# Nanobody substitutions at an interface with the ribonuclease E inhibitor RraB

The target, gammaproteobacterial RraB: MSGLNQETGPMNQDFPNDETGELLRLMREQGDDLSAARDIDFFLIFDLQDQAKAFAAQASLGPEFRVEVSRYEKTDKWQACLTVHMAPVYAELVMLEKQVGRLGRGFGGESDGWGCAAAE

The starting nanobody: QVQLVESGGGLVQAGGSLRLSCAASGFTLNIFYMYWYRQAPGKEREWVAAINWDSGSTRYADSVKGRFTISRDNAKNTVYLQMNSLKPEDTAVYYCNVIYEDDDGRWGSYWGQGTQVTVSA

The site combined a helical stretch of RraB, Glu19 to Gln30, with a strand running from Asp112 to Ala117. The nanobody's CDR3 paired with that strand through backbone hydrogen bonds, while its Ile99 and Trp107 lay against the helix and its Tyr110 against RraB's Phe43. Numbering is sequential along each chain, not by an antibody scheme. All structures and binding outcomes here are computer predictions, not measurements.

## 1. W107N + Y110L

In the W107N + Y110L variant, the predicted hold on RraB was far weaker, and no reliable pose emerged. Trp107 had covered the target's Leu23, Leu26, Met27 and Gln30, and Tyr110 its Phe43. Losing both rings probably removed too much buried surface.

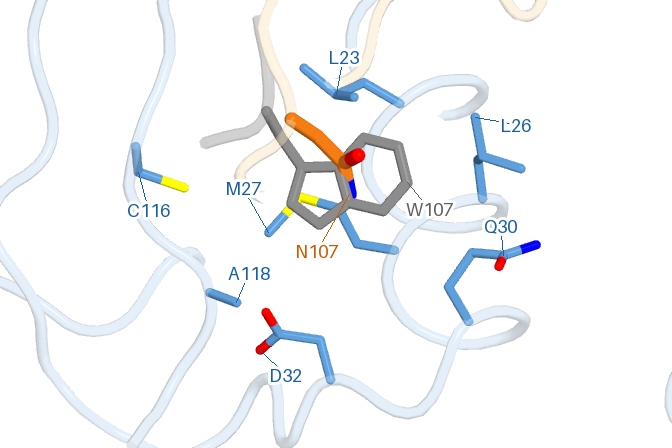
W107N overlaid on the earlier pose near RraB's Leu23, Leu26 and Met27, with the old side chain gray, the new one orange and target residues blue. Each close-up shows one of several predicted models, with close polar atoms joined by dashes; some don't hold up in repeat predictions, and the text doesn't count them.

## 2. I99F + S109L

Benchmarked against the best design so far, I99F + S109L ranked far lower for predicted binding and could not be placed confidently. Ile99 had rested on the target's Glu22 and Leu23, and Ser109 had hydrogen-bonded to its Glu19. Crowding was plausible, but the two substitutions could not be judged separately.

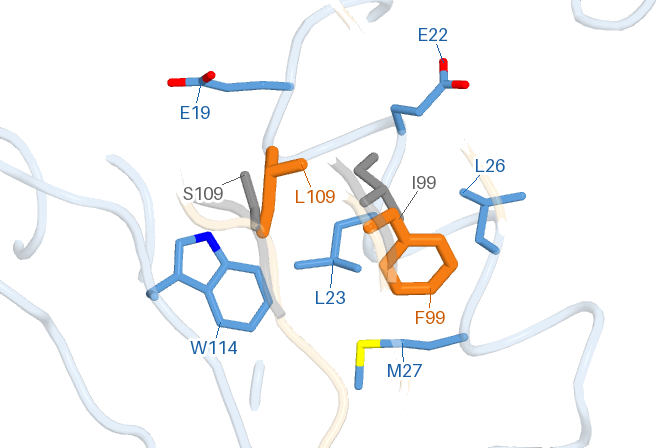
I99F and S109L near RraB's Glu19, Glu22 and Leu23.

## 3. W107Y

When W107Y was introduced, predicted binding improved, and the substitution was carried forward. Tyr107 kept the backbone bond to RraB's Cys116 and the contacts with Met27 and Gln30, exchanging Leu23 and Leu26 for Ala118. The smaller ring may have fitted better between helix and strand.

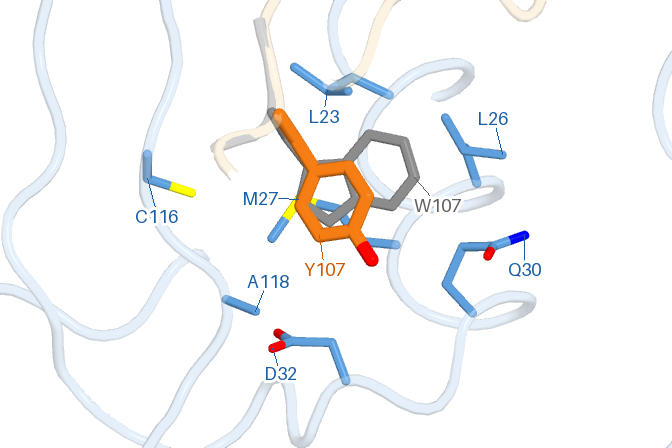
W107Y among RraB's Met27, Gln30, Cys116 and Ala118.

## 4. F32Y + R106W

The predicted affinity of F32Y + R106W trailed that of the best design so far. Tyr32, in CDR1, still met the target's Leu26 and Gln30. Trp106 added packing on its Phe43 and Gly115 but forfeited arginine's salt bridge to Asp41. The binder's Trp111 also lost its backbone bond to RraB's Asp112, so polar losses may have outweighed the added surface.

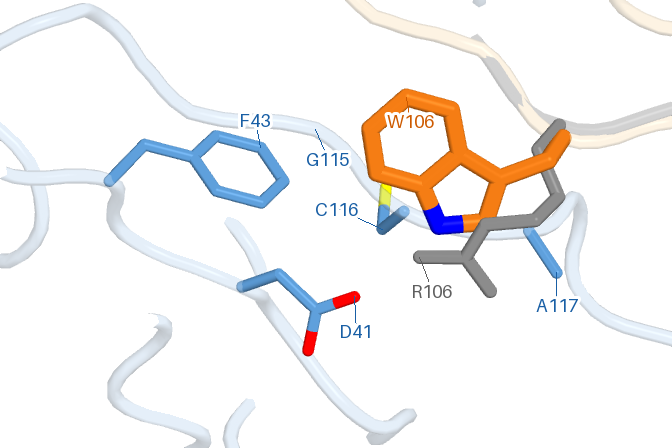
R106W near RraB's Asp41, Phe43 and Gly115.

## 5. F32R + Y107R

Given F32R + Y107R, predicted binding dropped. Arg107 gained a salt bridge to the target's Asp32 and a hydrogen bond to Gln30 but left Ala118, while Arg32 kept Leu26 and lost Gln30. The new polar links apparently did not repay the loss of two aromatic rings.

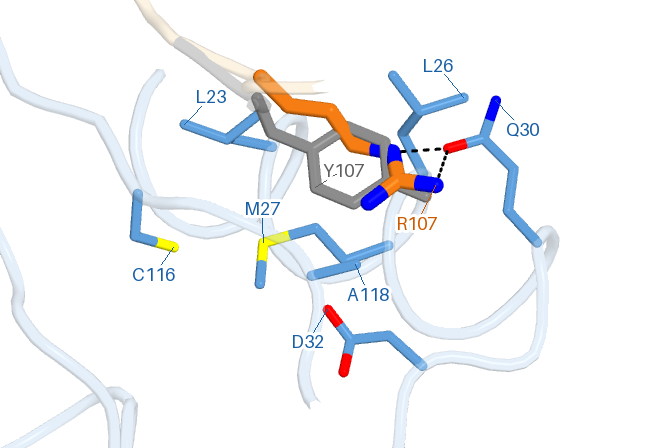
Y107R near RraB's Met27, Gln30 and Asp32.

## 6. Y35G + G108L

In the Y35G + G108L variant, the modelled grip was weaker. Glycine abolished Tyr35's packing and hydrogen bond with the target's Glu22. Leu108 reached its Phe43, whereas Gly108 had only grazed Leu23, Trp114 and Gly115. The pose shifted, and the binder's Tyr33 and Arg59 took up Glu22, seemingly without making good the loss.

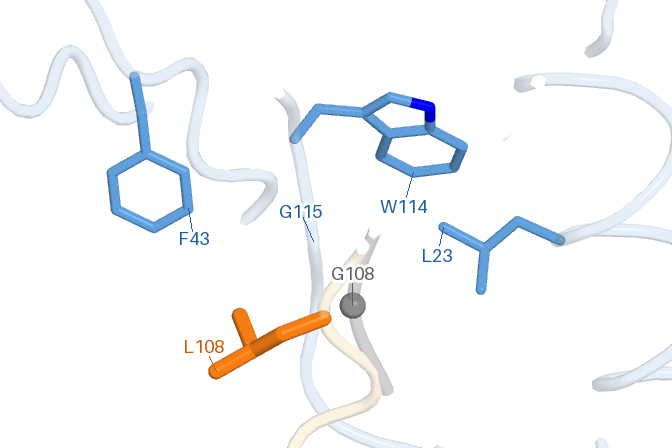
G108L near RraB's Phe43, Trp114 and Gly115.

## 7. I99L

Against the best design so far, I99L ranked about equally for predicted binding and was not kept. Leucine retained the target's Glu22 and Leu23 and added Leu26. The pose shifted, however, drawing the binder's N-terminus off RraB's Ser70 and Tyr72, so gains and losses may have cancelled.

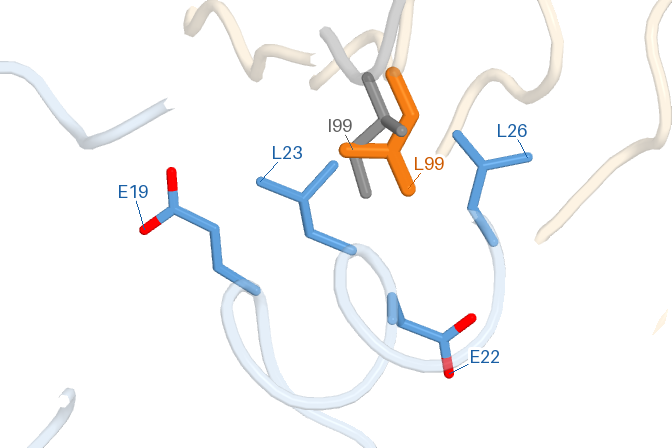
I99L near RraB's Glu22, Leu23 and Leu26.

## 8. S109E + Y110L

Introducing S109E + Y110L greatly weakened predicted binding and left no trustworthy pose. Glutamate replaced a serine that had bonded to the target's Glu19, inviting charge repulsion. Leucine removed the ring that had met its Phe43 and the hydroxyl that had reached Gln79. Either could have been responsible.

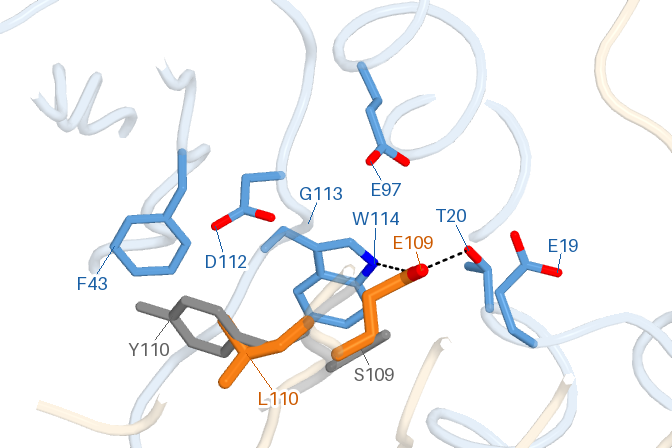
S109E and Y110L near RraB's Glu19 and Phe43.

## 9. A50S + G108P

The computed affinity of A50S + G108P fell far below that of the best design so far, with no dependable pose. Ala50, in CDR2, had made no lasting target contact. Proline was the likelier culprit, since it restricts the backbone and would sit between two binder residues paired with RraB's strand.

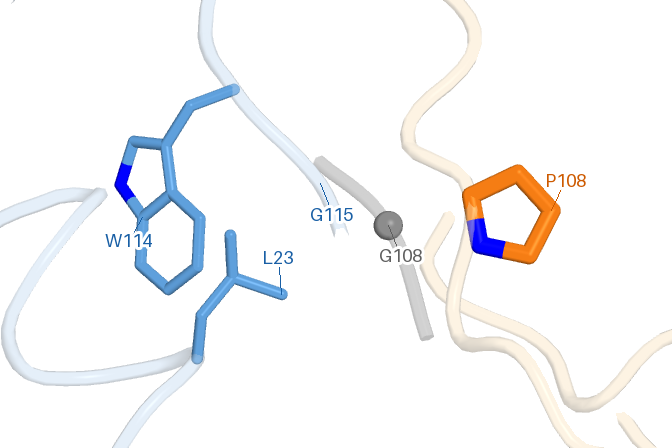
G108P near RraB's Leu23, Trp114 and Gly115.

## 10. G105E + R106G

With G105E + R106G, predicted binding declined. Glu105 only brushed the target, as glycine had. Gly106 gave up the salt bridge to RraB's Asp41 and firm packing on Cys116 and Ala117. The added negative charge probably also suited this acidic target poorly.

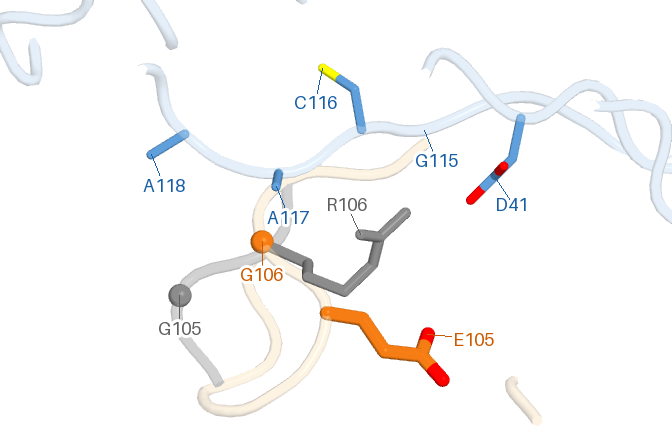
G105E and R106G near RraB's Asp41, Cys116 and Ala117.

## 11. S109K

In the S109K variant, the predicted hold was essentially unchanged, and serine stayed. Lysine formed salt bridges to the target's Glu19 and Glu97, bonded to Thr20 and lay along Leu23 and Trp114. The cost of desolvating these charges, plus the broken bond from the binder's Tyr35 to Glu22, may have offset the gains.

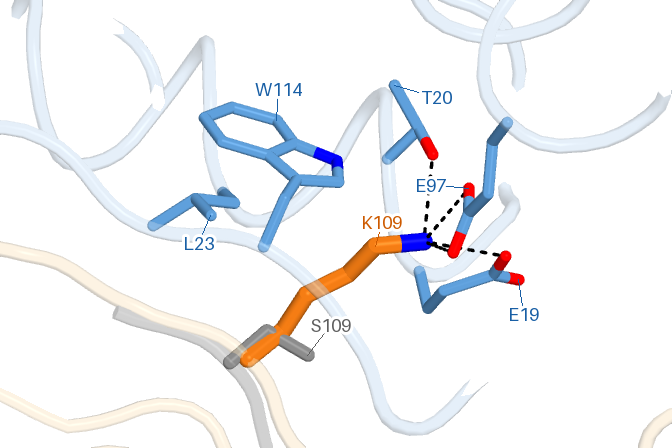
S109K among RraB's Glu19, Thr20, Glu97 and Trp114.

## 12. S109T + Y110F

Compared with the best design so far, S109T + Y110F ranked higher for predicted binding, and both substitutions were retained. Thr109 traded the target's Glu19 for packing on Leu23 and Trp114, preserving the backbone bond to Trp114. Phe110 lost the hydrogen bond to Gln79, kept Phe43 and added Asp112. Better nonpolar packing was a plausible cause, though neither substitution was tested alone.

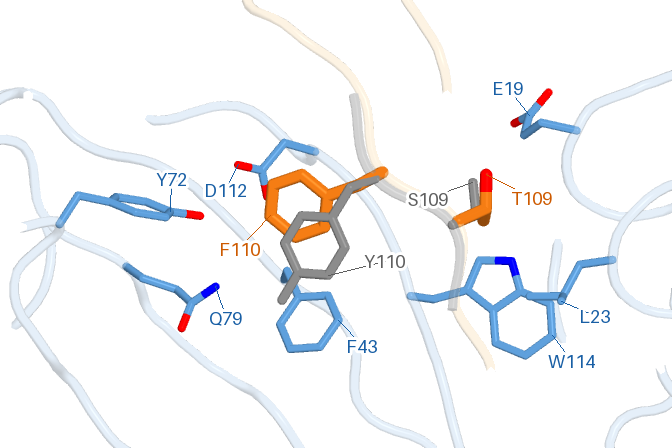
S109T and Y110F near RraB's Leu23, Phe43, Asp112 and Trp114.

## 13. F32N + Y107F

When F32N + Y107F was introduced, predicted binding weakened. Asn32 still touched the target's Leu26, and Phe107 kept tyrosine's contacts while adding Leu23. The contacts did not explain the decline.

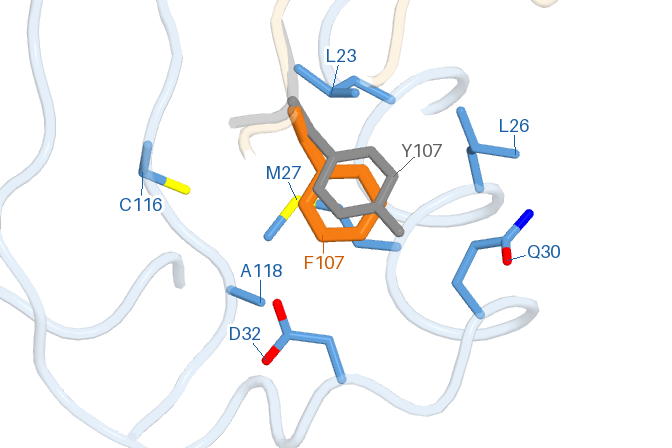
Y107F near RraB's Leu23, Leu26, Met27 and Gln30.

## 14. I99R

The predicted affinity conferred by I99R lagged far behind that of the best design so far, and no convincing pose was found. Isoleucine had packed on the target's Glu22 and Leu23. Despite the nearby acid, this spot apparently lacked room for a long, charged side chain.

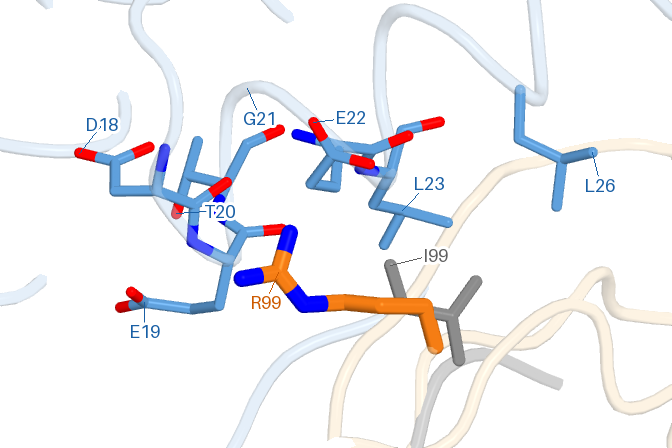
I99R overlaid on the earlier pose near RraB's Glu19, Glu22 and Leu23.

## 15. Y33R + T109L

Given Y33R + T109L, predicted binding rose, and this became the best design so far. Tyr33 had only skimmed the target's Leu26 and Glu29, whereas Arg33 formed a salt bridge with Glu29. Leu109 added Glu19 to threonine's contacts, and the binder's Gly105 gained a backbone bond to RraB's Ala118. Either substitution may have helped. Leucine's fit here also cast suspicion on Phe99 in variant 2, although the background differed.

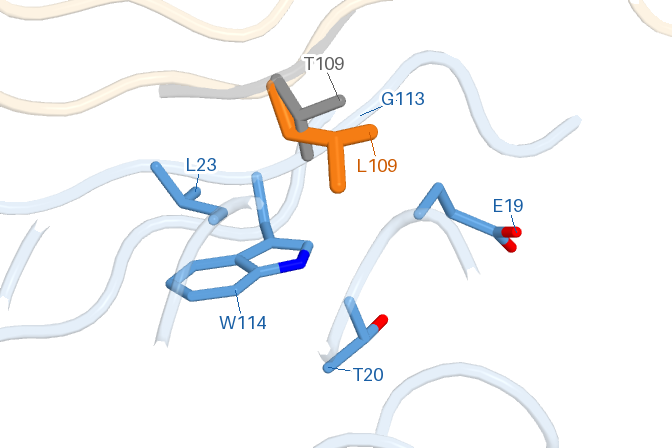
T109L among RraB's Glu19, Leu23 and Trp114.

## 16. L109Y

In the L109Y variant, the computed hold on RraB was far weaker. Tyrosine kept leucine's packing partners, added the target's Gly113 and bonded to Glu97, but the pose shifted. Backbone bonds from binder residues 109 and 105 to RraB's Trp114 and Ala118 disappeared, suggesting that the ring pried CDR3 off the strand.

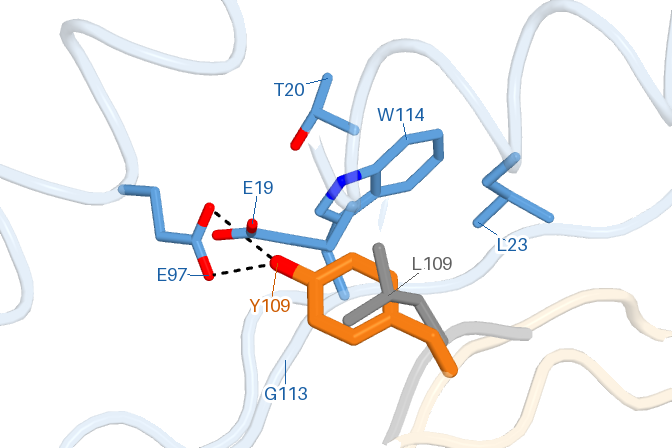
L109Y near RraB's Glu19, Glu97 and Trp114.

## 17. G108D + L109F

Set against the best design so far, G108D + L109F ranked far lower for predicted binding. Asp108 found no stable partner, and Phe109 kept the target's Glu19 and Leu23 but lost Trp114, backbone bond included. The pose again shifted, consistent with a ring at 109 disturbing strand pairing, though the aspartate may have contributed.

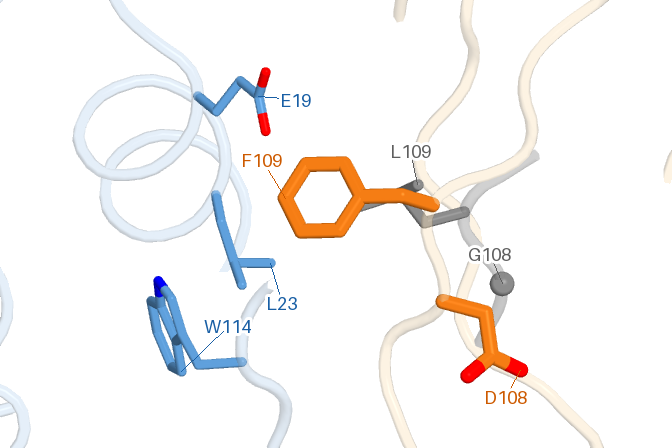
G108D and L109F near RraB's Glu19, Leu23 and Trp114, with the old binder overlaid on the new pose.

## 18. R59G + Y107S

Introducing R59G + Y107S sharply weakened predicted binding, and the pose became uncertain. Arg59, in CDR2, had no persistent target contact by then, while Tyr107 had packed on RraB's Met27, Gln30, Asp32 and Ala118. Losing that ring was the likelier cause.

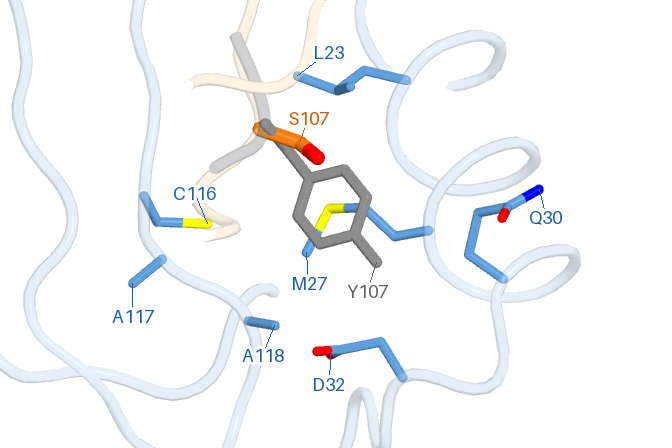
Y107S overlaid on the earlier pose near RraB's Met27, Gln30, Asp32 and Ala118.

## The resulting design

The best design overall was variant 15: QVQLVESGGGLVQAGGSLRLSCAASGFTLNIFRMYWYRQAPGKEREWVAAINWDSGSTRYADSVKGRFTISRDNAKNTVYLQMNSLKPEDTAVYYCNVIYEDDDGRYGLFWGQGTQVTVSA

It differed from the start by Y33R + W107Y + S109L + Y110F, with far better predicted binding and a confidently modelled interface.

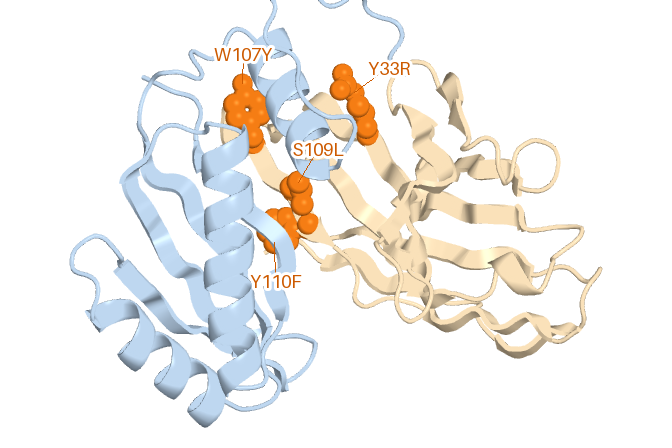
The final complex, with RraB pale blue, the nanobody pale orange and the substituted side chains as orange spheres.

## What RraB wants from a binder

The predictions favored a CDR3 zipped along the target's strand, with backbone bonds from binder residues 105, 107, 109 and 111 to RraB's Ala118, Cys116, Trp114 and Asp112.

On that frame, they favored tyrosine at 107 against the target's Met27 and Gln30, and isoleucine or leucine at 99 against its Glu22 and Leu23. The best combination also held leucine at 109 between RraB's Leu23 and Trp114, phenylalanine at 110 on its Phe43, and glycine at 108. Around them, the binder's Arg33, Tyr35 and Arg45 met the helix's Glu29, Glu22 and Glu19. Every variant that replaced the binder's Phe32 or Arg106 was predicted to bind less well, though none did so in isolation.

The clearest things to avoid were arginine at 99 and tyrosine at 109. Paired substitutions also argued, less directly, against small polar residues at 107, leucine at 110, any replacement of Gly108, and new acidic residues in CDR3. Extra contacts alone did not ensure better predicted binding, least of all when strand pairing suffered.